Side-chain swaps in a minibinder against a Burkholderiales DNA ligase family protein

The surface covered by this binder consisted of largely nonpolar strands, flanking loops with several acidic residues, and short helical segments. It belonged to an ATP-dependent DNA ligase family profile domain-containing protein from Burkholderiales. The binder, 65 residues long, met it with two helices joined by a loop.

Target sequence: MVRLEDFKPMLLSERALGLHEPGWVYELKYHGYRVTAAFGRGAVQLRTRNGANATRWFPEISDSLAGVASSLCITDGEVCVLDDEGGSDFEALQERARHRCWYPGAKSVDYCVFDLLVDHGVDVTAEPLMLRKDALARLFREPPWGILVVPYSEQGRGQLFKQAAGRPGQEFIAKRRSSIYLPGVRTSEWVKLKRKPSKEEGRADRSMGRPSSLARLVELP

Starting binder sequence: DERIYELIGYYKRMRGRLKNMTDITLASAADPDDDADAYNRSLSRFLETFFRSVRKIAELQRMLQ

Folding the sequences together gives this model.
């Protein structure tokens, strides 16, 4: 029997990566509470990294997951309070979570999901990351309110390092495309993009203009 | 309706996350040695979701009028 407690979150490591080392994808790192979720046939359980049952802490997430799957799915993700630009507010999350329930005036939380571990009763942790991400995208093709699938990039590592250096609170994770999921293991296949100490840290942007932005390509209402 | 405002907030958060990844991807196009296929795949995924969120926000805002 596949059980949620058997899927302790896999942990990332910190190490240097070569600028153009192949075989990686890149995600924004969200700052919140690591949560694995089991849901199917109307049942939902949310479990924190330390094993606490958070199902009633975030009823908007639990309610949204209740109807997603016809049989057991288990996902890995991060519960966050996000601003309109998609940035994490960890202090707001801590305040929200301190109450262990929803309350009037509570800040909304989103479940930023980045991995699928059990797909309708089938343990897929031995599948490569990219196959697990494909299955995750199919599961949440039409995500319910409060569920956000974490976007990933297949290139742009140099710009990710530059962005991290320019915005100290924003971090990125490199994940090896072929990595399997090993519950509870601190893996070398998921790597926080570490800002290297550099004499040019504050000068990295001096020779470059402002990056191109989406706003220059489209007019928003 | 409070539900409509909350949905607008959700899609704005979705939009913001995709804008960040899109801006990073567009900035990397200035490097002539970048993998063009990876660039196009990433950009397509981000723009599709970004514009869906923009359409949803506009739809919801019209429902408030």
């Amino acid at each position: 029997m596949v059980r949620l407690e058997d899927f302790k979150p896999m942990l990332l490591s910190e190490r240097a990566l070569g600028l153009h080392e192949p075989g990686w994808v890149y995600e924004l790192k969200y700052h919140g509470y690591r949560v694995t979720a089991a849901f199917g046939r109307g049942a939902v359980q949310l479990r924190t990294r330390n094993g606490a049952n958070a199902t009633r802490w975030f009823p908007e997430i639990s309610d949204s997951l209740a109807g997603v799957a016809s049989s057991l799915c288990i996902t890995d993700g991060e519960v966050c309070v996000l601003d309109d630009e998609g940035g994490s507010d960890f202090e707001a999350l801590q305040e929200r979570a301190r109450h262990r329930c929803w309350y009037p005036g509570a800040k909304s939380v989103d479940y930023c999901v980045f991995d699928l571990l059990v797909d309708h009763g089938v343990d897929v942790t031995a599948e490569p990351l990219m196959l697990r991400k494909d299955a995750l995208a199919r599961l949440f093709r039409e995500p319910p309110w409060g569920i956000l699938v974490v976007p990933y990039s297949e290139q742009g590592r140099g710009q990710l390092f530059k962005q991290a250096a320019g915005r100290p609170g924003q971090e990125f994770i490199a994940k090896r495309r072929s990595s399997i999921y090993l519950p509870g293991v601190r893996t070398s296949e998921w790597v926080k993009l570490k800002r290297k100490p550099s004499k040019e840290e504050g000068r990295a942007d001096r020779s470059m203009g402002r990056p191109s932005s989406l706003a220059r390509l489209v007019e928003l209402p | 309706d409070e539900r409509i405002y909350e949905l607008i907030g959700y899609y704005k958060r979705m939009r913001g996350r995709l804008k960040n990844m899109t801006d990073i991807t567009l900035a990397s196009a200035a490097d002539p040695d970048d993998d063009a296929d990876a660039y196009n795949r990433s950009l397509s995924r981000f723009l599709e979701t970004f514009f869906r969120s923009v359409r949803k926000i506009a739809e919801l805002q019209r429902m408030l009028q």

All structures and binding changes described here were predicted by computation, and none was measured. Each mutant was made from, and compared with, the best design up to that point, called the parent.

With F46L, predicted binding was stronger. In the binder's second helix, Phe46 had rested against target Pro151, Tyr152 and Ser153, whereas leucine touched only Pro151. Binder Thr25 gained a hydrogen bond to target Ser153, so removing the ring may have let its neighbors settle better. This mutant became the parent.

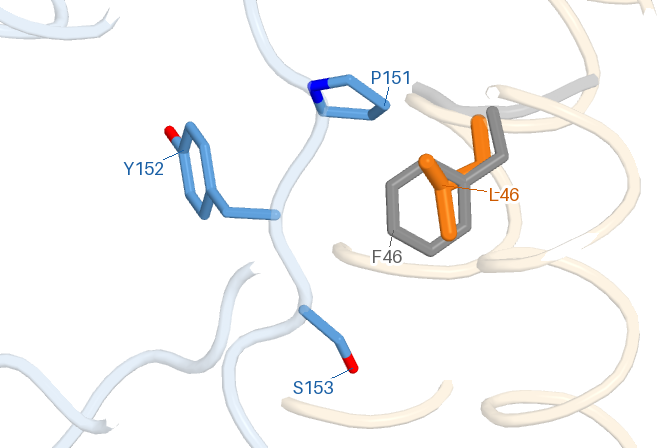
F46L beside target Pro151, Tyr152 and Ser153, with the old side chain in gray, the new one in orange and target residues in blue. Only one of the repeated predictions is pictured each time, with dashes for its possible hydrogen bonds; a bond that most other predictions lack is treated as absent in the text.

The M21F swap was predicted to be severely damaging. Met21, in the binder's first helix, had fitted among target Glu27, Leu28 and Pro151 through Ser153, and the mutant could not be placed reliably on the target. A rigid ring probably could not follow the space occupied by flexible methionine.

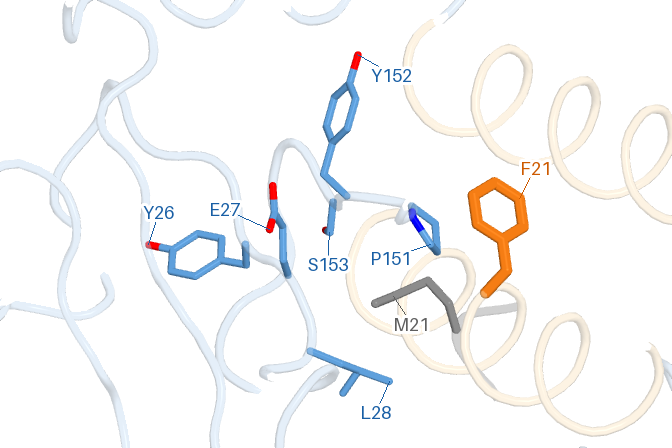
M21F with target Glu27, Leu28, Pro151, Tyr152 and Ser153.

G16R made the modelled interaction much weaker. Gly16 of the first helix had only grazed the target loop from Asp84 to Gly86, and with arginine no dependable binding arrangement emerged. Although an acidic loop might seem to welcome a positive charge, there may have been no room for the side chain.

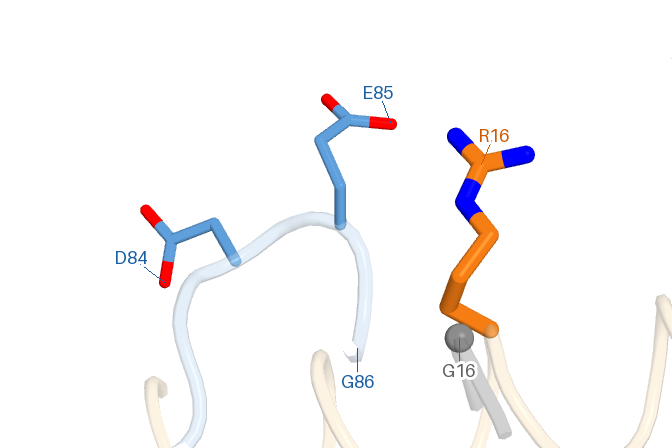
G16R next to target Asp84, Glu85 and Gly86.

Together, K12A and F51Y were computed to be highly unfavorable. Binder Lys12, in the first helix, had lain against target Asp84, and binder Phe51, in the second, against target Val218. The mutant's position was uncertain. Either losing a positive charge near an acid or adding a hydroxyl at a nonpolar contact could have been responsible.

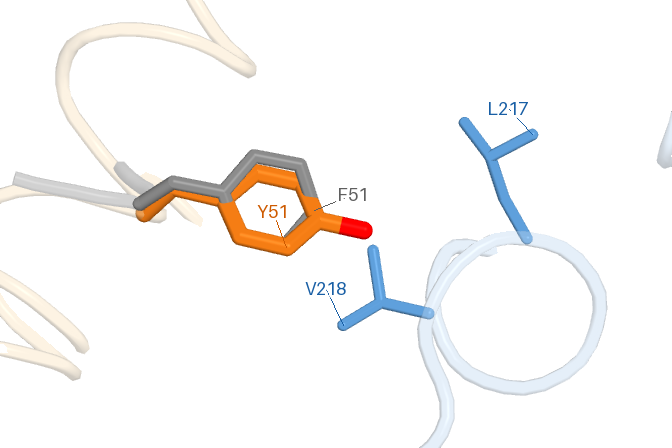
F51Y near target Leu217 and Val218.

Predicted binding was far weaker with R41H. From the second helix, binder Arg41 had formed a salt bridge with target Glu154, despite the nearby positive charge of target Arg177. Histidine, shorter and mostly neutral, was probably a poor partner for that acid, and it yielded no convincing complex.

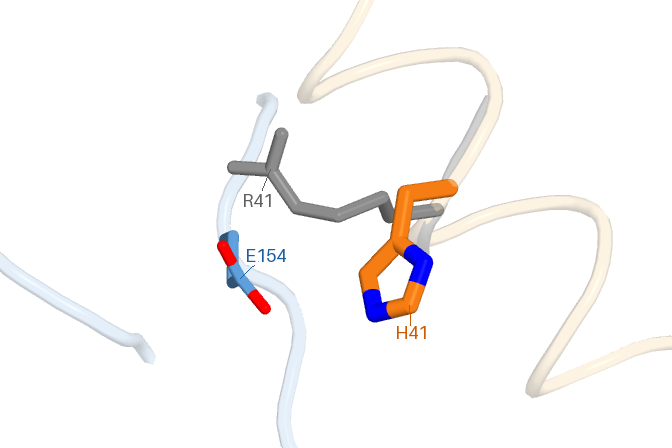
R41H with target Glu154.

R41E, at the same position, was predicted to be very damaging. It put a negative charge where arginine had paired with target Glu154, and again the binder had no reliable placement. Repulsion from that acid plausibly outweighed any attraction to target Arg177.

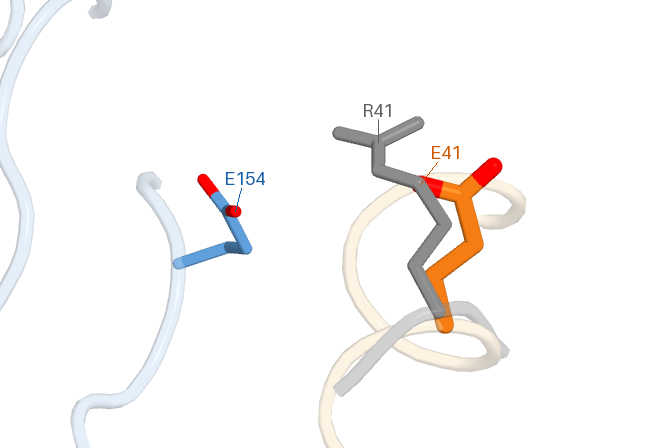
R41E with target Glu154.

The modelled interface deteriorated with D35T. Both side chains, in the binder's loop, merely brushed target Gln155, and the mutant even gained contact between binder Glu6 and target Trp145. The contacts did not explain the loss.

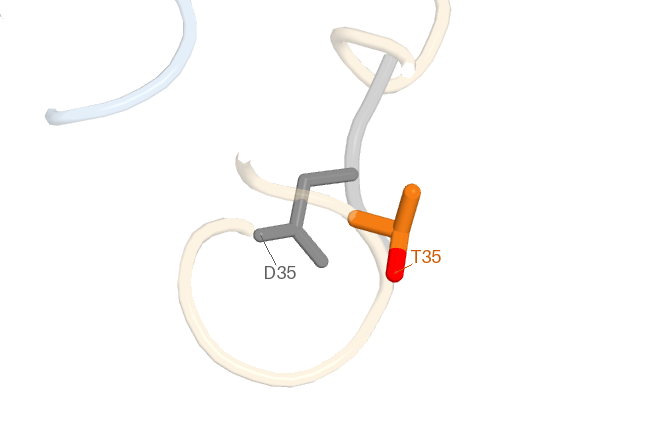
D35T, with no target residue close enough to be drawn.

I24W was computed to be unfavorable. Ile24 of the first helix had touched target Leu160, Gln163 and Phe172. Tryptophan gave up Gln163, reached target Tyr26, Gly156 and Gln159, and hydrogen-bonded to the backbone of Gln155. Its wider reach may have come at the cost of crowding, and the parent kept isoleucine.

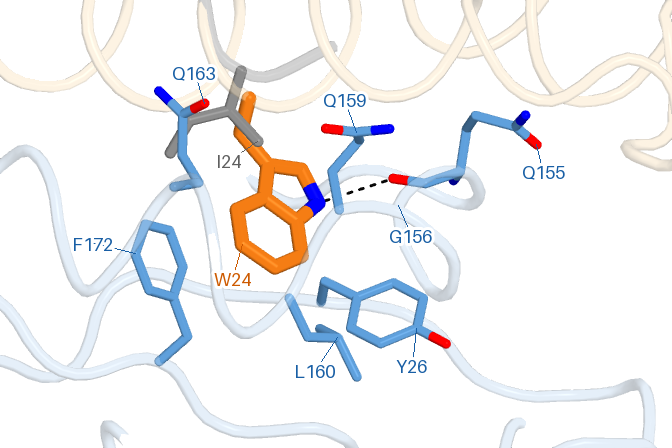
I24W among target Tyr26, Gln155, Gln159, Leu160 and Phe172.

With R17M, the modelled interaction became much stronger. Arg17 of the first helix had lain against target Tyr30, Leu82 and Gly86. Methionine kept Tyr30 and Leu82 and added target Cys112, Leu148, Val150 and Pro151. This largely nonpolar pocket probably suited a flexible, uncharged chain better than a charge that is costly to remove from water. The swap was carried forward alongside F46L.

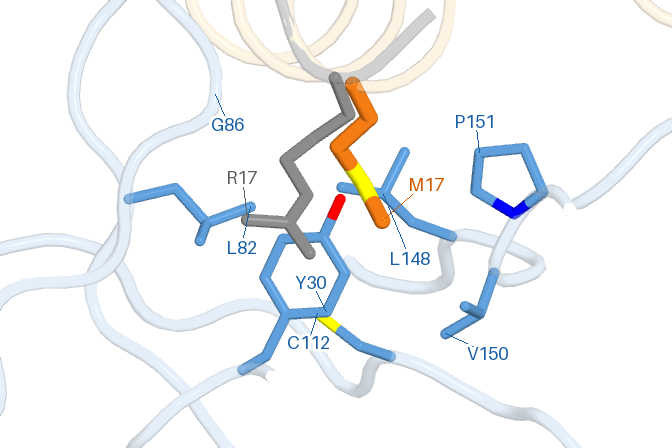
R17M among target Tyr30, Leu82, Cys112, Leu148, Val150 and Pro151.

The pair E6Y and K19H left predicted binding about the same. In the first helix, tyrosine leaned on target Trp145, which glutamate had hardly reached, while binder position 19 had no lasting target contact with either side chain. The added aromatic contact brought no net gain in this pairing, and the parent stayed.

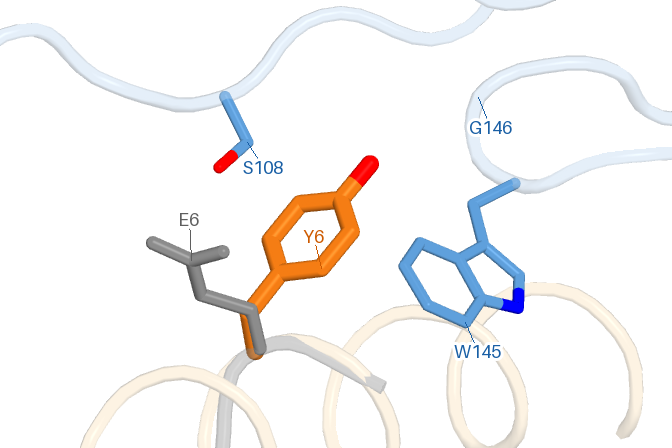
E6Y near target Ser108, Trp145 and Gly146.

Y10V weakened predicted binding. Tyr10 of the first helix had stretched along target Trp145 through Leu148 and hydrogen-bonded to the backbones of Pro144 and Ile147. Valine retained only the Trp145 contact, suggesting that it was too short to cover this patch.

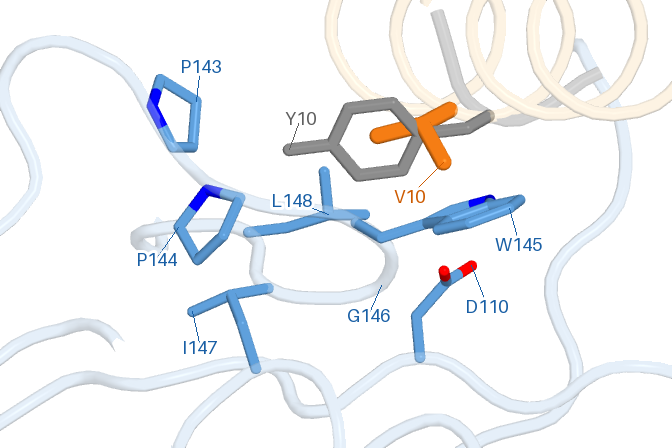
Y10V with target Asp110 and Pro143 through Leu148.

D23L was predicted to be tolerated, with no clear gain. Asp23 of the first helix had lacked a steady partner, whereas leucine reached target Val218. Other contacts shifted, including the loss of binder Leu46 against target Pro151, which may have offset the new one. The swap was not kept.

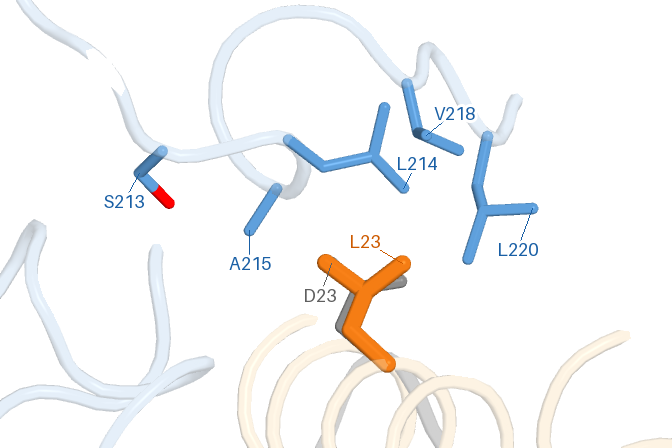
D23L near target Leu214, Val218 and Leu220.

The modelled interaction was essentially unchanged by R41K. Lysine made no steady target contact, so the salt bridge to target Glu154 was apparently dispensable here. Given the histidine and glutamate results, positive charge may have mattered more than exact pairing, although this parent also carried Met17 and may simply have been more forgiving. Binder Arg41 stayed.

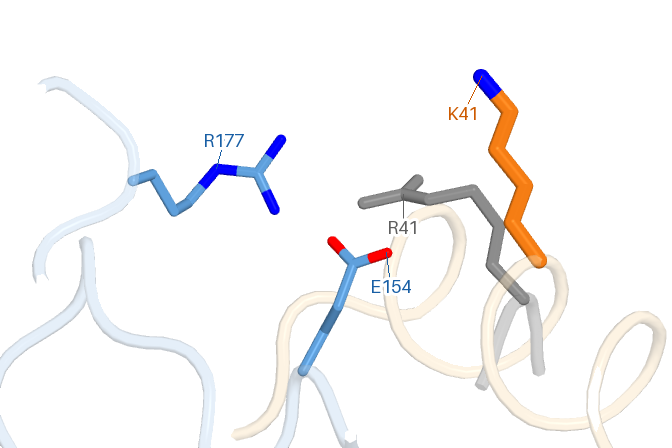
R41K with target Glu154 and Arg177.

When K19G and D34Y were combined, the modelled interface improved. Binder position 19 still had no regular partner, and in the binder's loop Tyr34 only skimmed target Gln155, to which Asp34 had hydrogen-bonded. Binder Ile24 shifted from target Phe161 and Phe172 to Leu160, while binder Ala27 left target Ala164 and used its backbone to hydrogen-bond with Gln159. This end of the binder may have reseated, but neither swap could be credited alone. Both entered the parent.

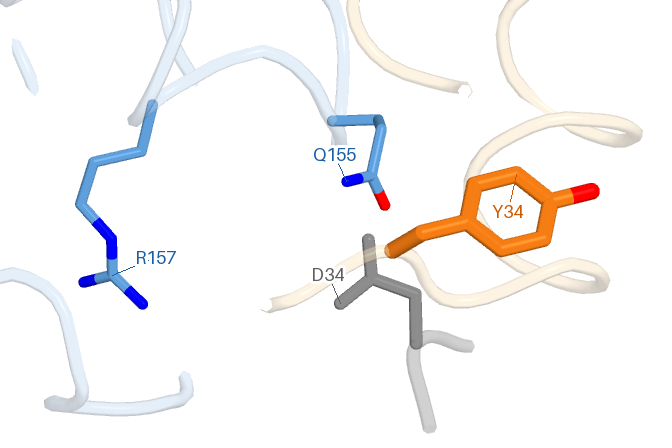
D34Y near target Gln155 and Arg157.

E6D with F50H was computed to be neutral. Binder Asp6 met target Trp145 more fully than glutamate had, while histidine in the second helix lost the contacts that Phe50 had made with target Leu214 and Val218. The effects may have been small or may have cancelled, and neither swap was retained.

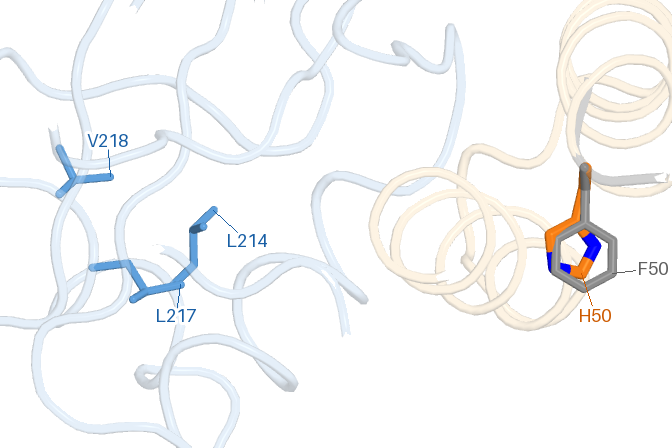
F50H near target Leu214, Leu217 and Val218.

Predicted binding held steady with Y10F. Phenylalanine lost the hydrogen bonds to the target backbone but still covered target Pro144 through Leu148. Read beside the valine mutant, this suggested that the ring mattered more than its hydroxyl. The parent kept tyrosine.

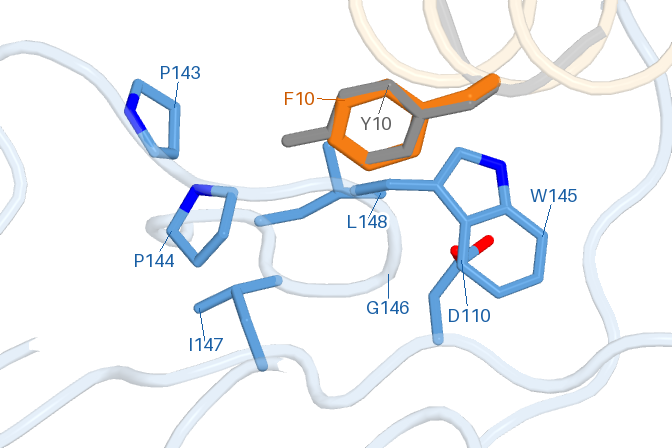
Y10F with target Asp110 and Pro143 through Leu148.

The mutant carrying N20Q and R52Y had far weaker predicted binding. Asn20 of the first helix had hydrogen-bonded to the backbone of target Glu85, while Arg52 of the second had scarcely reached target Arg141 and Glu142. No trustworthy complex was obtained. The longer amide may have spoiled that hydrogen bond, but the loss of arginine could also have contributed.

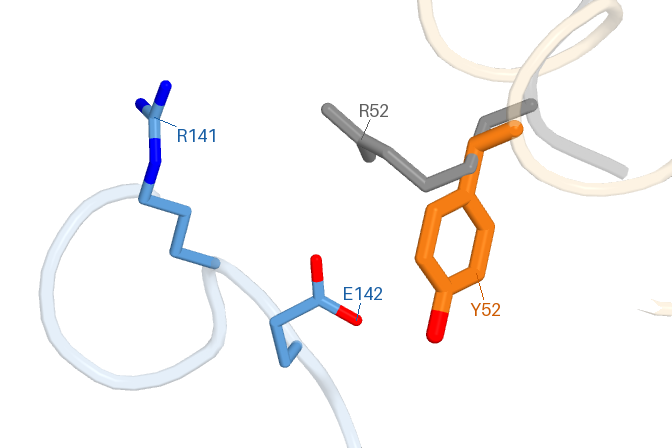
R52Y near target Arg141 and Glu142, with the mutant laid onto the parent's pose.

The best design overall carried R17M, K19G, D34Y and F46L. Its interface was modelled with confidence, and its predicted binding was far stronger than that of the start.

Final binder sequence: DERIYELIGYYKRMRGMLGNMTDITLASAADPDYDADAYNRSLSRLLETFFRSVRKIAELQRMLQ

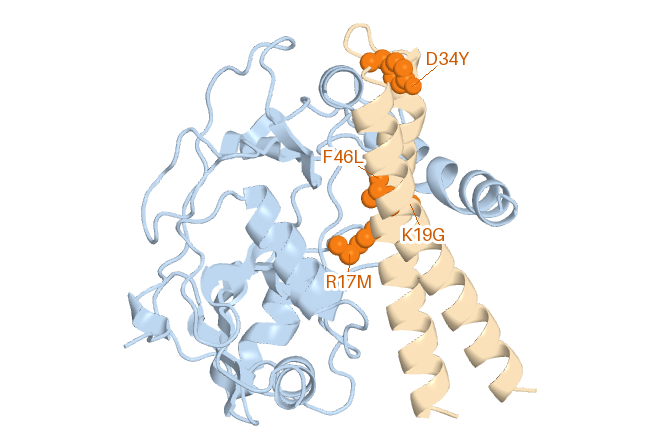
The whole final complex, with the target in pale blue, the binder in pale orange and side chains that differ from the start as orange spheres.

For this target, the predictions favored a first helix with well-fitted nonpolar side chains: an aromatic ring at binder position 10 along target Trp145 through Leu148, methionine at 17 in the pocket by target Tyr30 and Val150, and methionine at 21 by target Pro151. They preferred moderate bulk nearby, with isoleucine at binder position 24 and leucine at 46. Around this core, they favored a positive residue at binder position 41 near target Glu154, and binder Gly19 and Tyr34 as a pair.

On the binder, the predictions argued against arginine at 16 or 17, valine at 10, aromatic bulk at 21, 24 or 46, threonine in place of Asp35, and histidine or glutamate at 41. They also supported keeping Lys12, Asn20, Phe51 and Arg52, though less firmly, because those residues were changed only in pairs.